The target is a DUF4430 domain-containing protein from Pontibacter.

Target sequence: MNKSKSIILALTLAVTALFSFKQYEQAASKETMTVIVSNRGGNMLVNISIAGDSSSFIQKRVKAENEHDYSGALQIIKAHQDKGWQIKNSSYTTSIEPDSDQDYYLYFLLEK

Starting nanobody (each chain is numbered sequentially): QVQLQESGGGLVQAGGSLRLSCAVSGSVSRIIIMGWYRQAPGKQREFVASIFFDNVQLYRDSVKGRFTISRDNAKNTVYLQMNSLKPEDTAVYYCNALIRLSKSSDEPYEYWGQGTQVTVSS

Modelled complex:
Amino acid sequence: MNKSKSIILALTLAVTALFSFKQYEQAASKETMTVIVSNRGGNMLVNISIAGDSSSFIQKRVKAENEHDYSGALQIIKAHQDKGWQIKNSSYTTSIEPDSDQDYYLYFLLEK
Amino acid sequence: QVQLQESGGGLVQAGGSLRLSCAVSGSVSRIIIMGWYRQAPGKQREFVASIFFDNVQLYRDSVKGRFTISRDNAKNTVYLQMNSLKPEDTAVYYCNALIRLSKSSDEPYEYWGQGTQVTVSS
Repeated sequence: MNKSKSIILALTLAVTALFSFKQYEQAASKETMTVIVSNRGGNMLVNISIAGDSSSFIQKRVKAENEHDYSGALQIIKAHQDKGWQIKNSSYTTSIEPDSDQDYYLYFLLEK
Repeated sequence: QVQLQESGGGLVQAGGSLRLSCAVSGSVSRIIIMGWYRQAPGKQREFVASIFFDNVQLYRDSVKGRFTISRDNAKNTVYLQMNSLKPEDTAVYYCNALIRLSKSSDEPYEYWGQGTQVTVSS
């Protein structure tokens, strides 16, 4: 194998190895986002955290016409989906305590 | 001041078990969700499991059936029982919580622990 053919083969193998490593890294290390919508009597907050960045926590207060109006919160989730985040799991829970502190929570686990 | 303190990490052989604990200290109104995240060398921190105050549980697919999250609300403590451990479970495990500090506040805040090392040898 002459010098030029050896160099081309070595570069081809290196590029292939780098590409395979990047594909493995991405498949094994998907980024995760938690979105928690807290709703206290129509006072809605969207709490967002990215698992890979412990300083990423942000909170957005959304306007709601009543305590059943999740449209503002869902628009925020839609905006993340438009950026390539996919809903992996979702859940809902409420306060089970029989007092005036009635809280509702929607949970979304997103991956990208 | 709210603090999260992990414990229970260590070295274990593949197939073995460990139980992690995370205790929340300080005065809080409600711990909305507690969870576990992990970070292996050279990788991003990733979600592992979480549990809500009413015991609804969420798991990363790769740990489902092997790991069990639970909480003791009287102690403000979450546990992660890790069974059938594999070398790929080797990571620093971080406790995380979303906490509302007082009943008069709508605004919960996110808190992190300092992490505990779990090492699974082959």

All structures and binding outcomes here are computed predictions, not experimental measurements.

Swapped into the starting binder, p.Asp106Phe and p.Glu110Asp in CDR3 are predicted to impair binding. Asp106 forms salt bridges with target Arg40 and Arg61 and a hydrogen bond with Asn43, which phenylalanine exchanges for packing against target residues 38–40, Asn43 and Leu45. Asp110 retains the glutamate's contacts with target Ser49 and Phe57. Lost charge pairing may contribute, but neither substitution is isolated here.

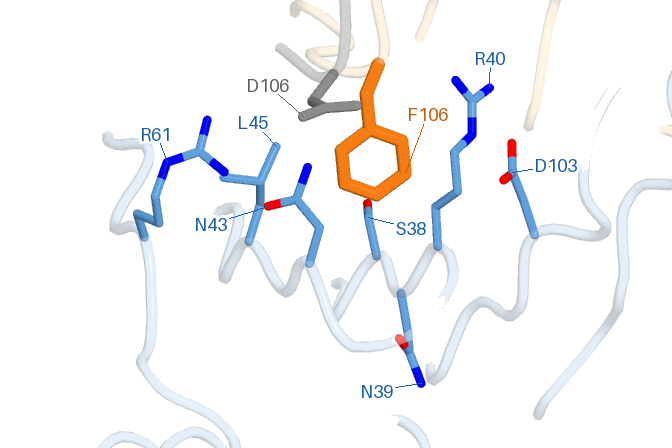
p.Asp106Phe near target Arg40, Asn43 and Arg61, with the old side chain gray, the new one orange and target residues blue. Only one of the repeated predictions is pictured each time, with dashes for its possible hydrogen bonds; some don't hold up in repeat predictions, and the text doesn't count them.

The modeled complex suggests that p.Phe52Leu in CDR2 with p.Lys103Asn in CDR3 leaves binding about the same. Phe52 lies against target Thr93 and Tyr107, whereas leucine reaches only Tyr107. Asn103 gives up the lysine's salt bridge to target Asp99 and backbone hydrogen bond to Arg40. These contacts may be dispensable, or the substitutions may offset each other. The parent is retained.

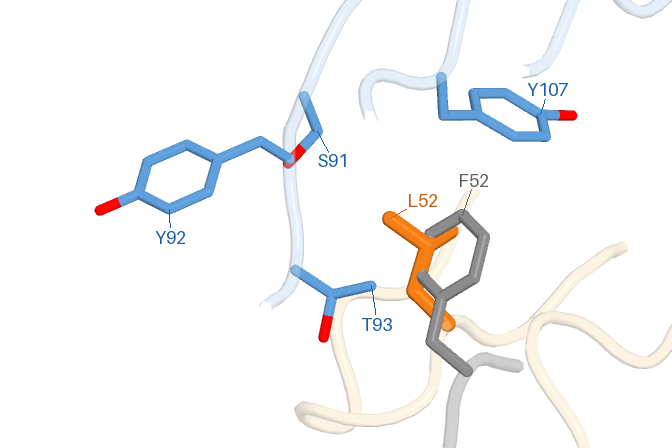
p.Phe52Leu beside target Thr93 and Tyr107.

One would expect the p.Ile32Tyr mutant to bind far more weakly than the parent. In CDR1, Ile32 rests against the ring of target Tyr105. The mutant cannot be placed reliably on the target, so its contacts are unknown, but a large aromatic side chain may not fit the space the isoleucine fills.

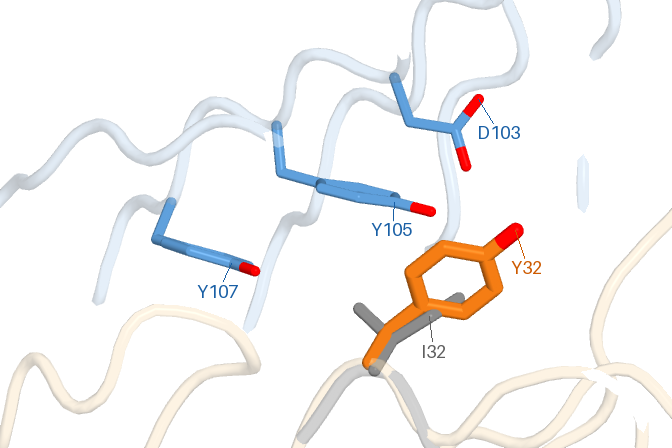
p.Ile32Tyr overlaid on the parent's pose, near target Asp103, Tyr105 and Tyr107.

If the binder is given p.Ile32Arg, p.Phe53Ala, p.Asp106Thr and p.Glu107Tyr, it is predicted to bind much worse. In the parent, Ile32 and CDR2 residue Phe53 both lean on target Tyr105, while Asp106 and Glu107 in CDR3 pair with target Arg61. No dependable complex emerges. The substitutions disturb hydrophobic packing and charge pairing together, and their effects cannot be separated.

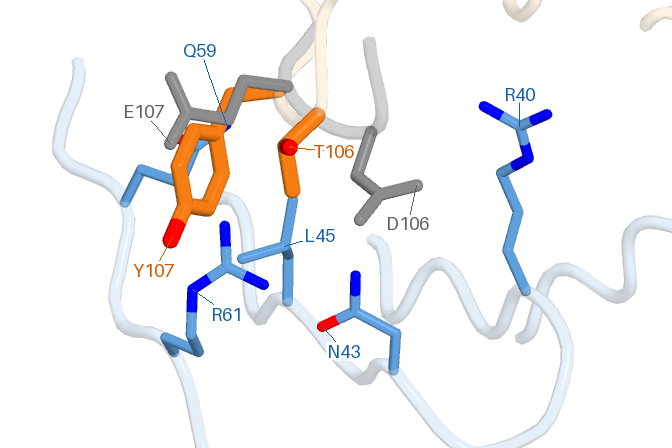
p.Glu107Tyr and p.Asp106Thr overlaid on the parent's pose, near target Arg40, Leu45 and Arg61.

The p.Pro108Glu mutant is predicted to gain affinity. Pro108, in CDR3, offers only a backbone hydrogen bond to target Gln59. Glutamate keeps it and adds hydrogen bonds to target Ser38 and Asn47, polar strand residues that a proline ring cannot engage this way. The new bonds appear to outweigh losses nearby, including the salt bridges from binder Asp106 to Arg40 and binder Glu107 to Arg61. This mutant becomes the parent.

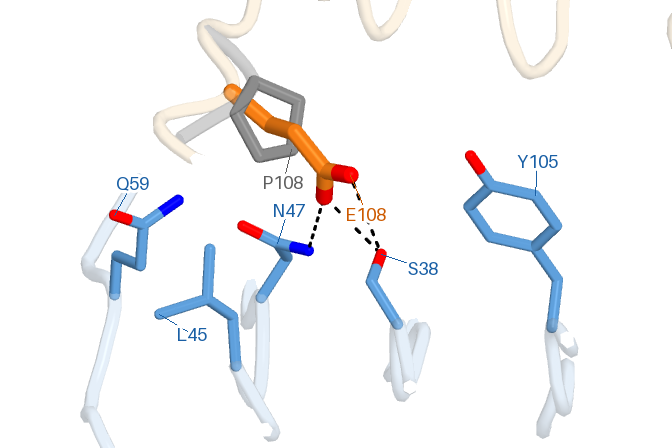
p.Pro108Glu among target Ser38, Asn47 and Gln59.

Introduced alone into this parent, p.Glu110Asp is predicted to weaken binding. Glu110 hydrogen-bonds to target Ser49 and lies along Phe57, while aspartate keeps only the Phe57 contact. With one methylene fewer, it may hold its charge close to the aromatic ring without a polar partner to compensate.

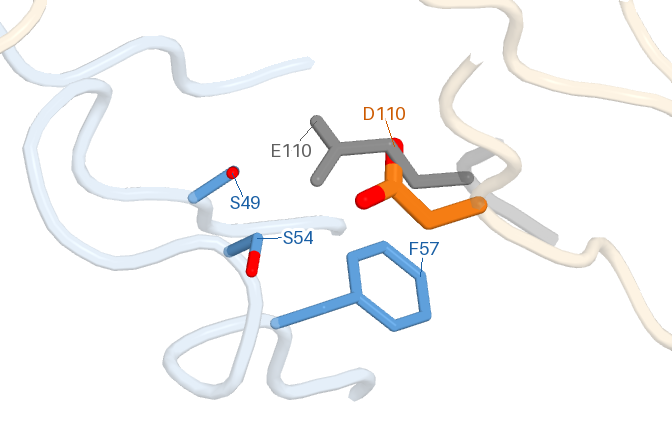
p.Glu110Asp beside target Ser49 and Phe57.

Modeling suggests that p.Phe52Leu on its own tightens binding relative to the parent. Leucine preserves the phenylalanine's packing against target Thr93 and Tyr107. Around it, binder Ser50 gains a hydrogen bond to Tyr107, binder Asp54 settles against Thr93, and binder Arg30 meets the ring of target Tyr105. The smaller hydrophobic side chain may let its neighbors seat more closely. The substitution is carried forward.

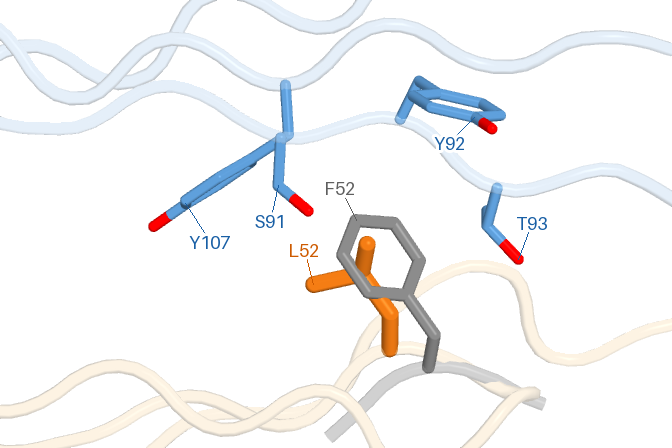
p.Phe52Leu against target Thr93 and Tyr107.

A mutant combining p.Arg30Asn, p.Leu52Val, p.Asp106Leu and p.Glu110Tyr is expected to bind more weakly than the parent. Arg30, in CDR1, forms salt bridges with target Glu97 and Asp103 and hydrogen bonds with Ser95 and Tyr105, whereas asparagine only grazes the last two. Val52 no longer reaches target Thr93, Leu106 trades the Arg61 salt bridge for packing and a backbone hydrogen bond, and Tyr110 touches Ser49 without bonding to it. Any of these could contribute.

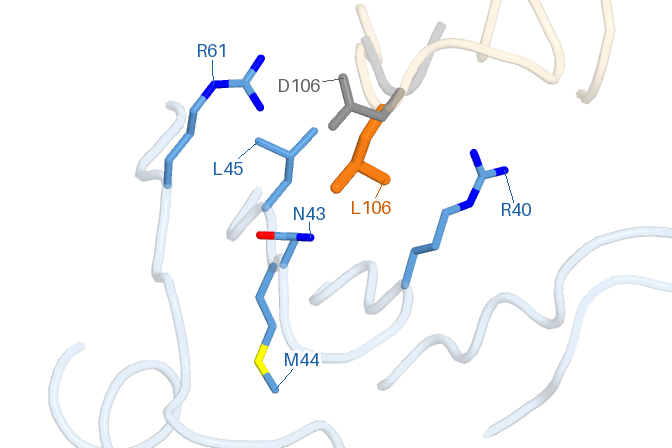
p.Asp106Leu near target Arg40, Asn43, Leu45 and Arg61.

Given p.Arg30Trp and p.Asp106Tyr, the binder is predicted to bind worse. Tryptophan replaces the arginine's polar network with simple packing against target Ser95. Tyr106 stays beside target Arg40 but cannot reproduce the salt bridge to Arg61. As in the preceding mutant, both positions lose a charge complementary to the target, which added aromatic surface apparently does not make up for.

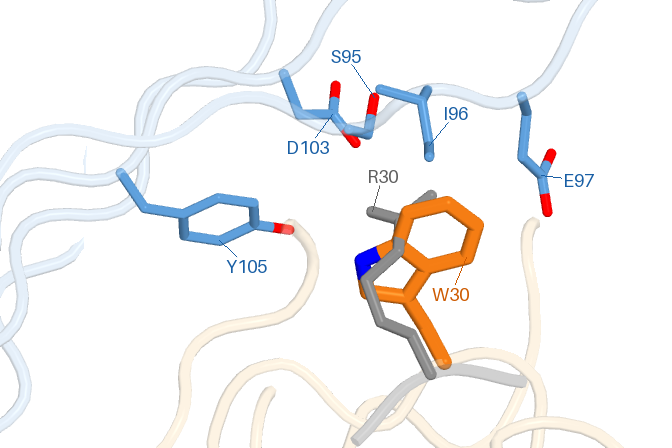
p.Arg30Trp near target Ser95, Glu97, Asp103 and Tyr105.

The mutant carrying p.Phe53Trp, p.Val56Ala, p.Leu58Ile and p.Glu110Gly is predicted to lose much of its affinity. In CDR2, Phe53 spans target Thr93, Thr94, Ser95 and Tyr105, but tryptophan covers only Thr94 and Ser95. Position 56 remains marginal to target Ser91, and position 58 keeps its contacts with Asn89 and Tyr107. Gly110 loses the bond to target Ser49 and scarcely reaches Phe57. Poorer coverage of target Tyr105 and Phe57 is a plausible cause.

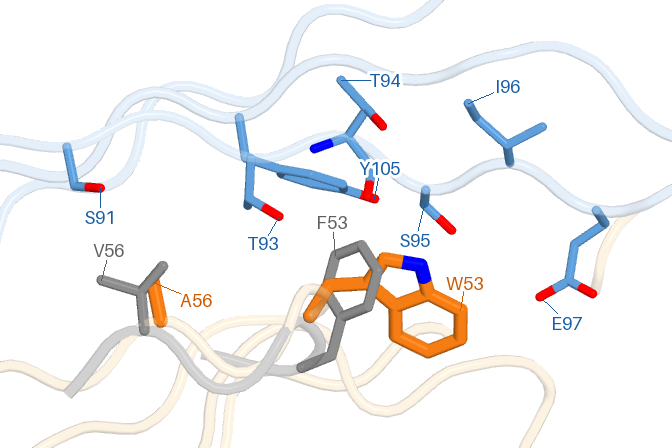
p.Phe53Trp and p.Val56Ala near target Ser91, Thr93, Ser95 and Tyr105.

Swapped into the parent, p.Ser50Arg, p.Leu98Ile, p.Lys103Arg and p.Ser105Gly are predicted to impair binding severely. Ser50, in CDR2, hydrogen-bonds to target Tyr107, and Leu98, in CDR3, sits among target Ile36, Asn47 and Phe57. Lys103 and Ser105 bind target Arg40 through backbone hydrogen bonds, and the lysine also pairs with Glu97. The mutant has no reliable binding orientation. Crowding by Arg50 or altered branching at position 98 could be responsible, though neither is tested alone.

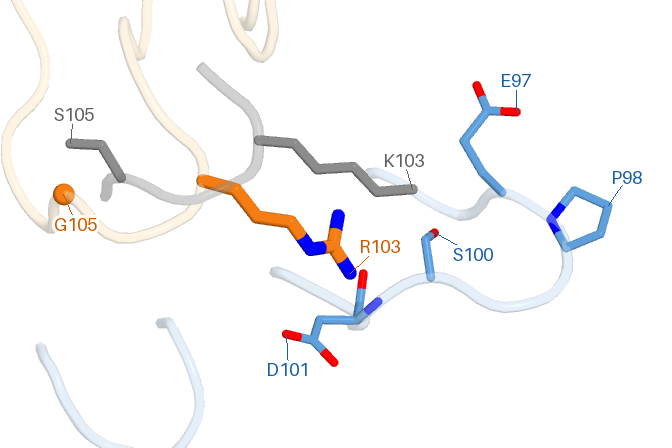
p.Lys103Arg and p.Ser105Gly near target Glu97, Pro98, Ser100 and Asp101.

The model suggests that p.Ile32Asn, p.Phe53Tyr, p.Val56Asp and p.Leu98Ile together loosen binding greatly. The first two add polar groups to the side chains covering target Tyr105, the third puts a charge near target Ser91, and the last reshapes the contact with Ile36 and Phe57. Burying unpaired polar groups is generally costly, but the complex is too uncertain to show whether that happens here.

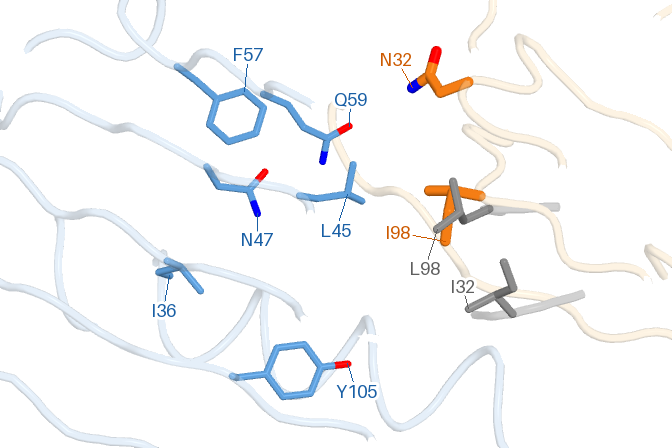
p.Leu98Ile and p.Ile32Asn near target Ile36, Asn47, Phe57 and Tyr105.

One would expect a mutant with p.Ile32Gly, p.Phe53Leu, p.Leu98Met and p.Glu108Arg to bind far more weakly than the parent. Glycine removes a side chain from target Tyr105, leucine shrinks another, and methionine changes the shape presented to Ile36 and Phe57. Arginine reverses the charge of the residue that bonds to target Ser38 and Asn47. With no trustworthy structure, the loss cannot be assigned to any one substitution.

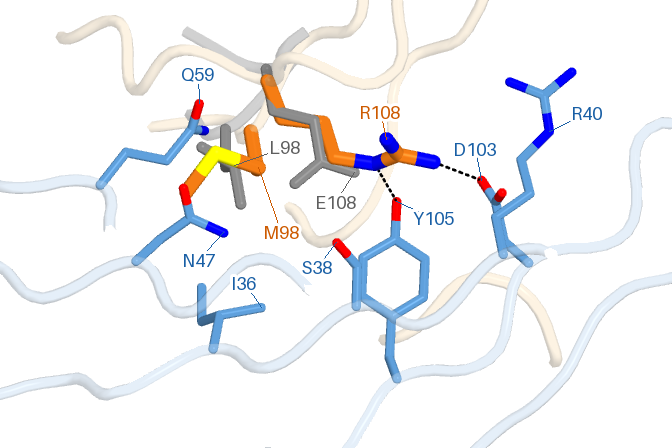
p.Glu108Arg and p.Leu98Met near target Ile36, Ser38, Arg40 and Asn47.

If the binder is given p.Phe53Gln and p.Asp106Glu, it is predicted to bind better. Glutamine releases target Thr93 and Thr94 but stays against Ser95 and Tyr105 and adds a hydrogen bond to Ser95. Glu106 preserves the salt bridge to target Arg61 while leaving Arg40. Elsewhere, the binder's framework Gln44 reaches target Ser29 and Lys30, and binder Ser50 and Leu52 lose contact with Tyr107. The source of the gain is unresolved, although position 53 evidently need not be aromatic. Both substitutions enter the parent.

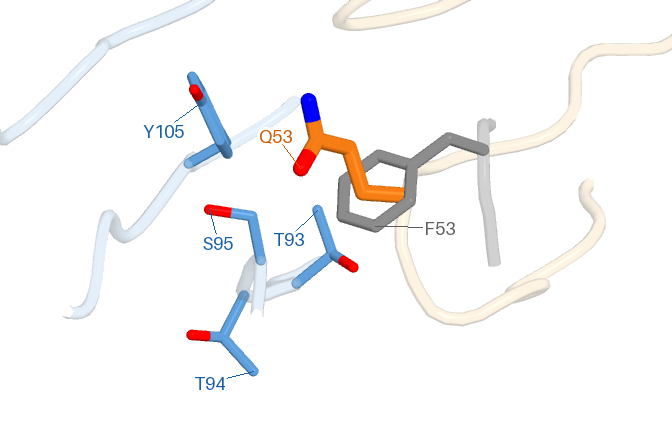
p.Phe53Gln beside target Thr93, Thr94, Ser95 and Tyr105.

The p.Glu110Leu mutant is predicted to keep roughly the parent's affinity. Leucine gives up the hydrogen bond to target Ser49 but remains against Phe57. In the binder's framework, Arg45 and Phe47 gain contacts as Gln44 loses its own. The Ser49 bond thus appears dispensable when a nonpolar side chain meets Phe57, in contrast to the short, charged aspartate. The parent is unchanged.

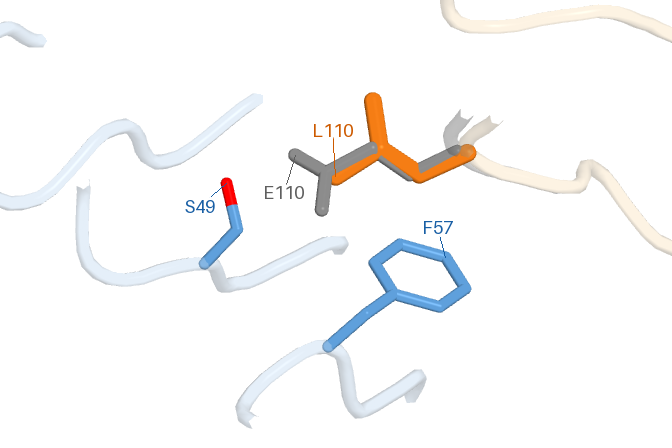
p.Glu110Leu beside target Ser49 and Phe57.

Placed in the parent's CDR3, p.Arg100Asn and p.Lys103Ser are predicted to impair binding sharply. Arg100 lies against target Arg40, despite their like charges, and forms a salt bridge with target Asp103. Binder Lys103 pairs with target Asp99. The mutant yields no credible complex, possibly because its short, neutral side chains leave this acidic target loop without partners.

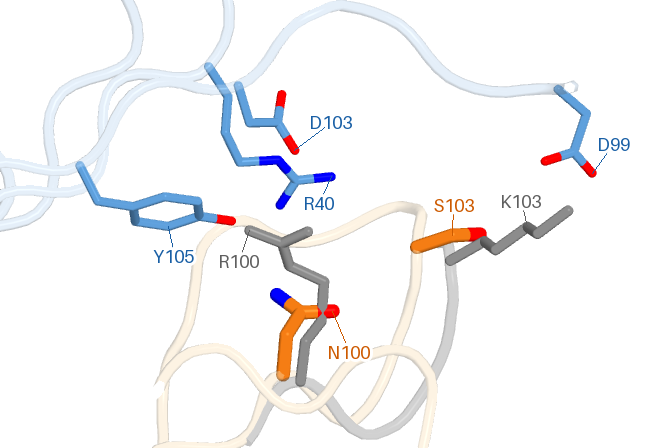
p.Arg100Asn and p.Lys103Ser overlaid on the parent's pose, near target Arg40, Asp99 and Asp103.

Modeling indicates that p.Leu52Tyr with p.Gln53Glu loosens binding greatly. In the parent, Leu52 contacts target Thr93, and Gln53 engages Ser95 and Tyr105. The mutant's position on the target is uncertain. Tyrosine may be too large where leucine outperforms phenylalanine, and glutamate may be repelled by nearby target Glu97.

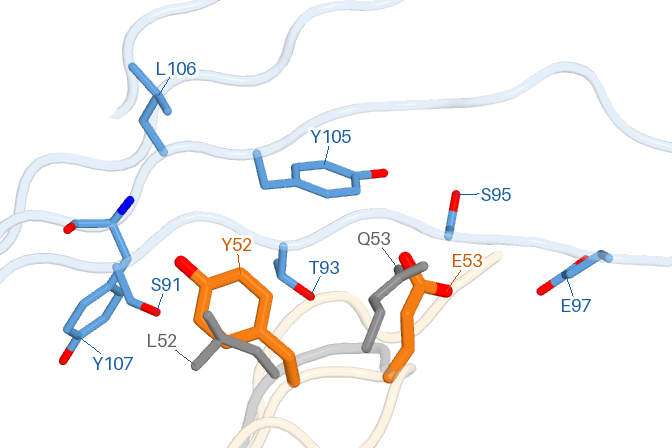
p.Leu52Tyr and p.Gln53Glu overlaid on the parent's pose, near target Thr93, Ser95, Glu97 and Tyr107.

The combination of p.Arg30Lys, p.Gln53Ile, p.Leu58Asn and p.Glu110Leu is expected to bind more tightly than the parent. Lys30 keeps the hydrogen bond to target Ser95 and the salt bridge to Asp103 but releases Glu97 and Tyr105. Ile53 exchanges the Ser95 hydrogen bond for packing across target Ser95, Glu97 and Tyr105. Asn58 leaves target Ser91, stays against Tyr107 and gains a hydrogen bond to Asn89. Leu110 again meets target Phe57 without bonding to Ser49. Since it makes little difference alone, the gain probably involves the other substitutions. All four are carried forward.

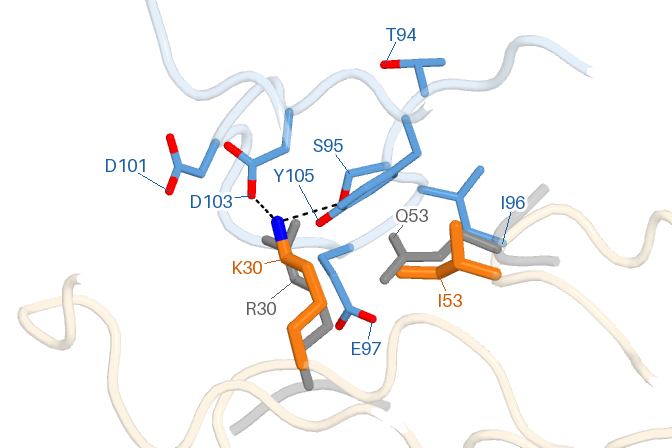
p.Arg30Lys and p.Gln53Ile near target Ser95, Glu97, Asp103 and Tyr105.

With p.Arg100Gln and p.Lys103Leu, the binder is expected to bind much worse. Gln100 hydrogen-bonds to target Arg40 but forfeits the salt bridge to Asp103. Leu103 loses contact with target Arg40 and Asp99 and touches Ser100 instead. Relieving the like-charge encounter with Arg40 does not appear to compensate. Because Lys103 is replaced without a net penalty in an earlier mutant, Arg100 may matter more, although it is never changed alone.

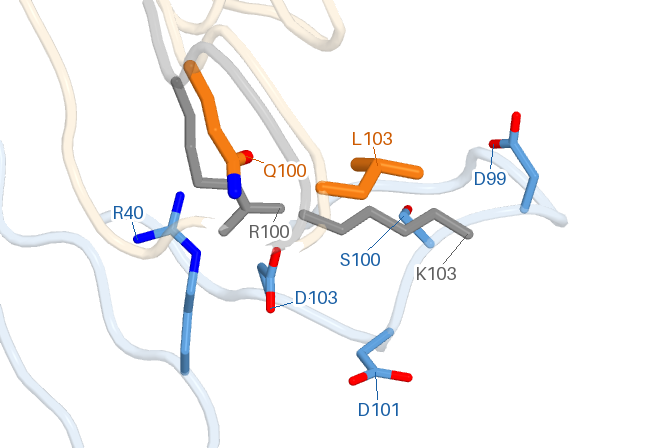
p.Arg100Gln and p.Lys103Leu near target Arg40, Asp99, Ser100 and Asp103.

The best design overall is the parent of that last mutant, and it is predicted to bind far better than the start, with a confidently modeled interface. It carries p.Arg30Lys, p.Phe52Leu, p.Phe53Ile, p.Leu58Asn, p.Asp106Glu, p.Pro108Glu and p.Glu110Leu.

Final sequence: QVQLQESGGGLVQAGGSLRLSCAVSGSVSKIIIMGWYRQAPGKQREFVASILIDNVQNYRDSVKGRFTISRDNAKNTVYLQMNSLKPEDTAVYYCNALIRLSKSSEEEYLYWGQGTQVTVSS

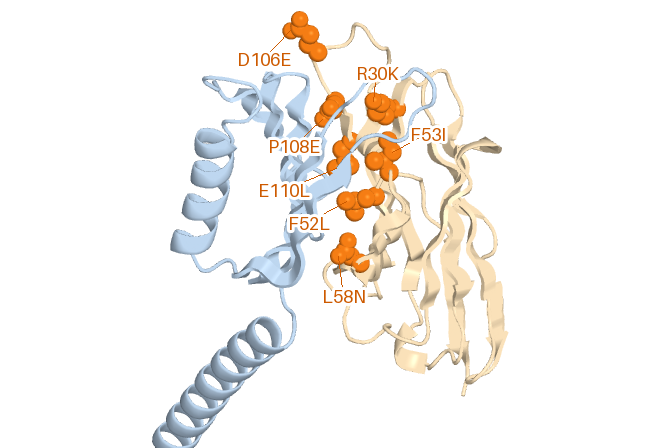
The final complex, with the target pale blue, the binder pale orange and side chains that differ from the start shown as orange spheres.

The predictions favor medium-sized aliphatic side chains on the target's strands: binder Ile32 and Ile53 against Tyr105, Leu52 against Thr93 and Tyr107, and Leu98 among Ile36, Asn47 and Phe57. They also favor Glu108 bonding to target Ser38 and Asn47. Single substitutions support the choices at positions 32, 52 and 108, whereas the evidence at 53 and 98 comes from combinations. Position 110 accepts leucine or glutamate against target Phe57, and the best design pairs Asn58 with target Asn89.

Around this packing, the predictions favor complementary charge, again judged from combinations: lysine or arginine at binder position 30 and arginine at 100 facing target Asp103, and an acidic residue at 106 facing target Arg61. They disfavor tyrosine at 32, aspartate at 110, and combinations that replace Ile32 or Leu98 or neutralize positions 30, 100 or 106.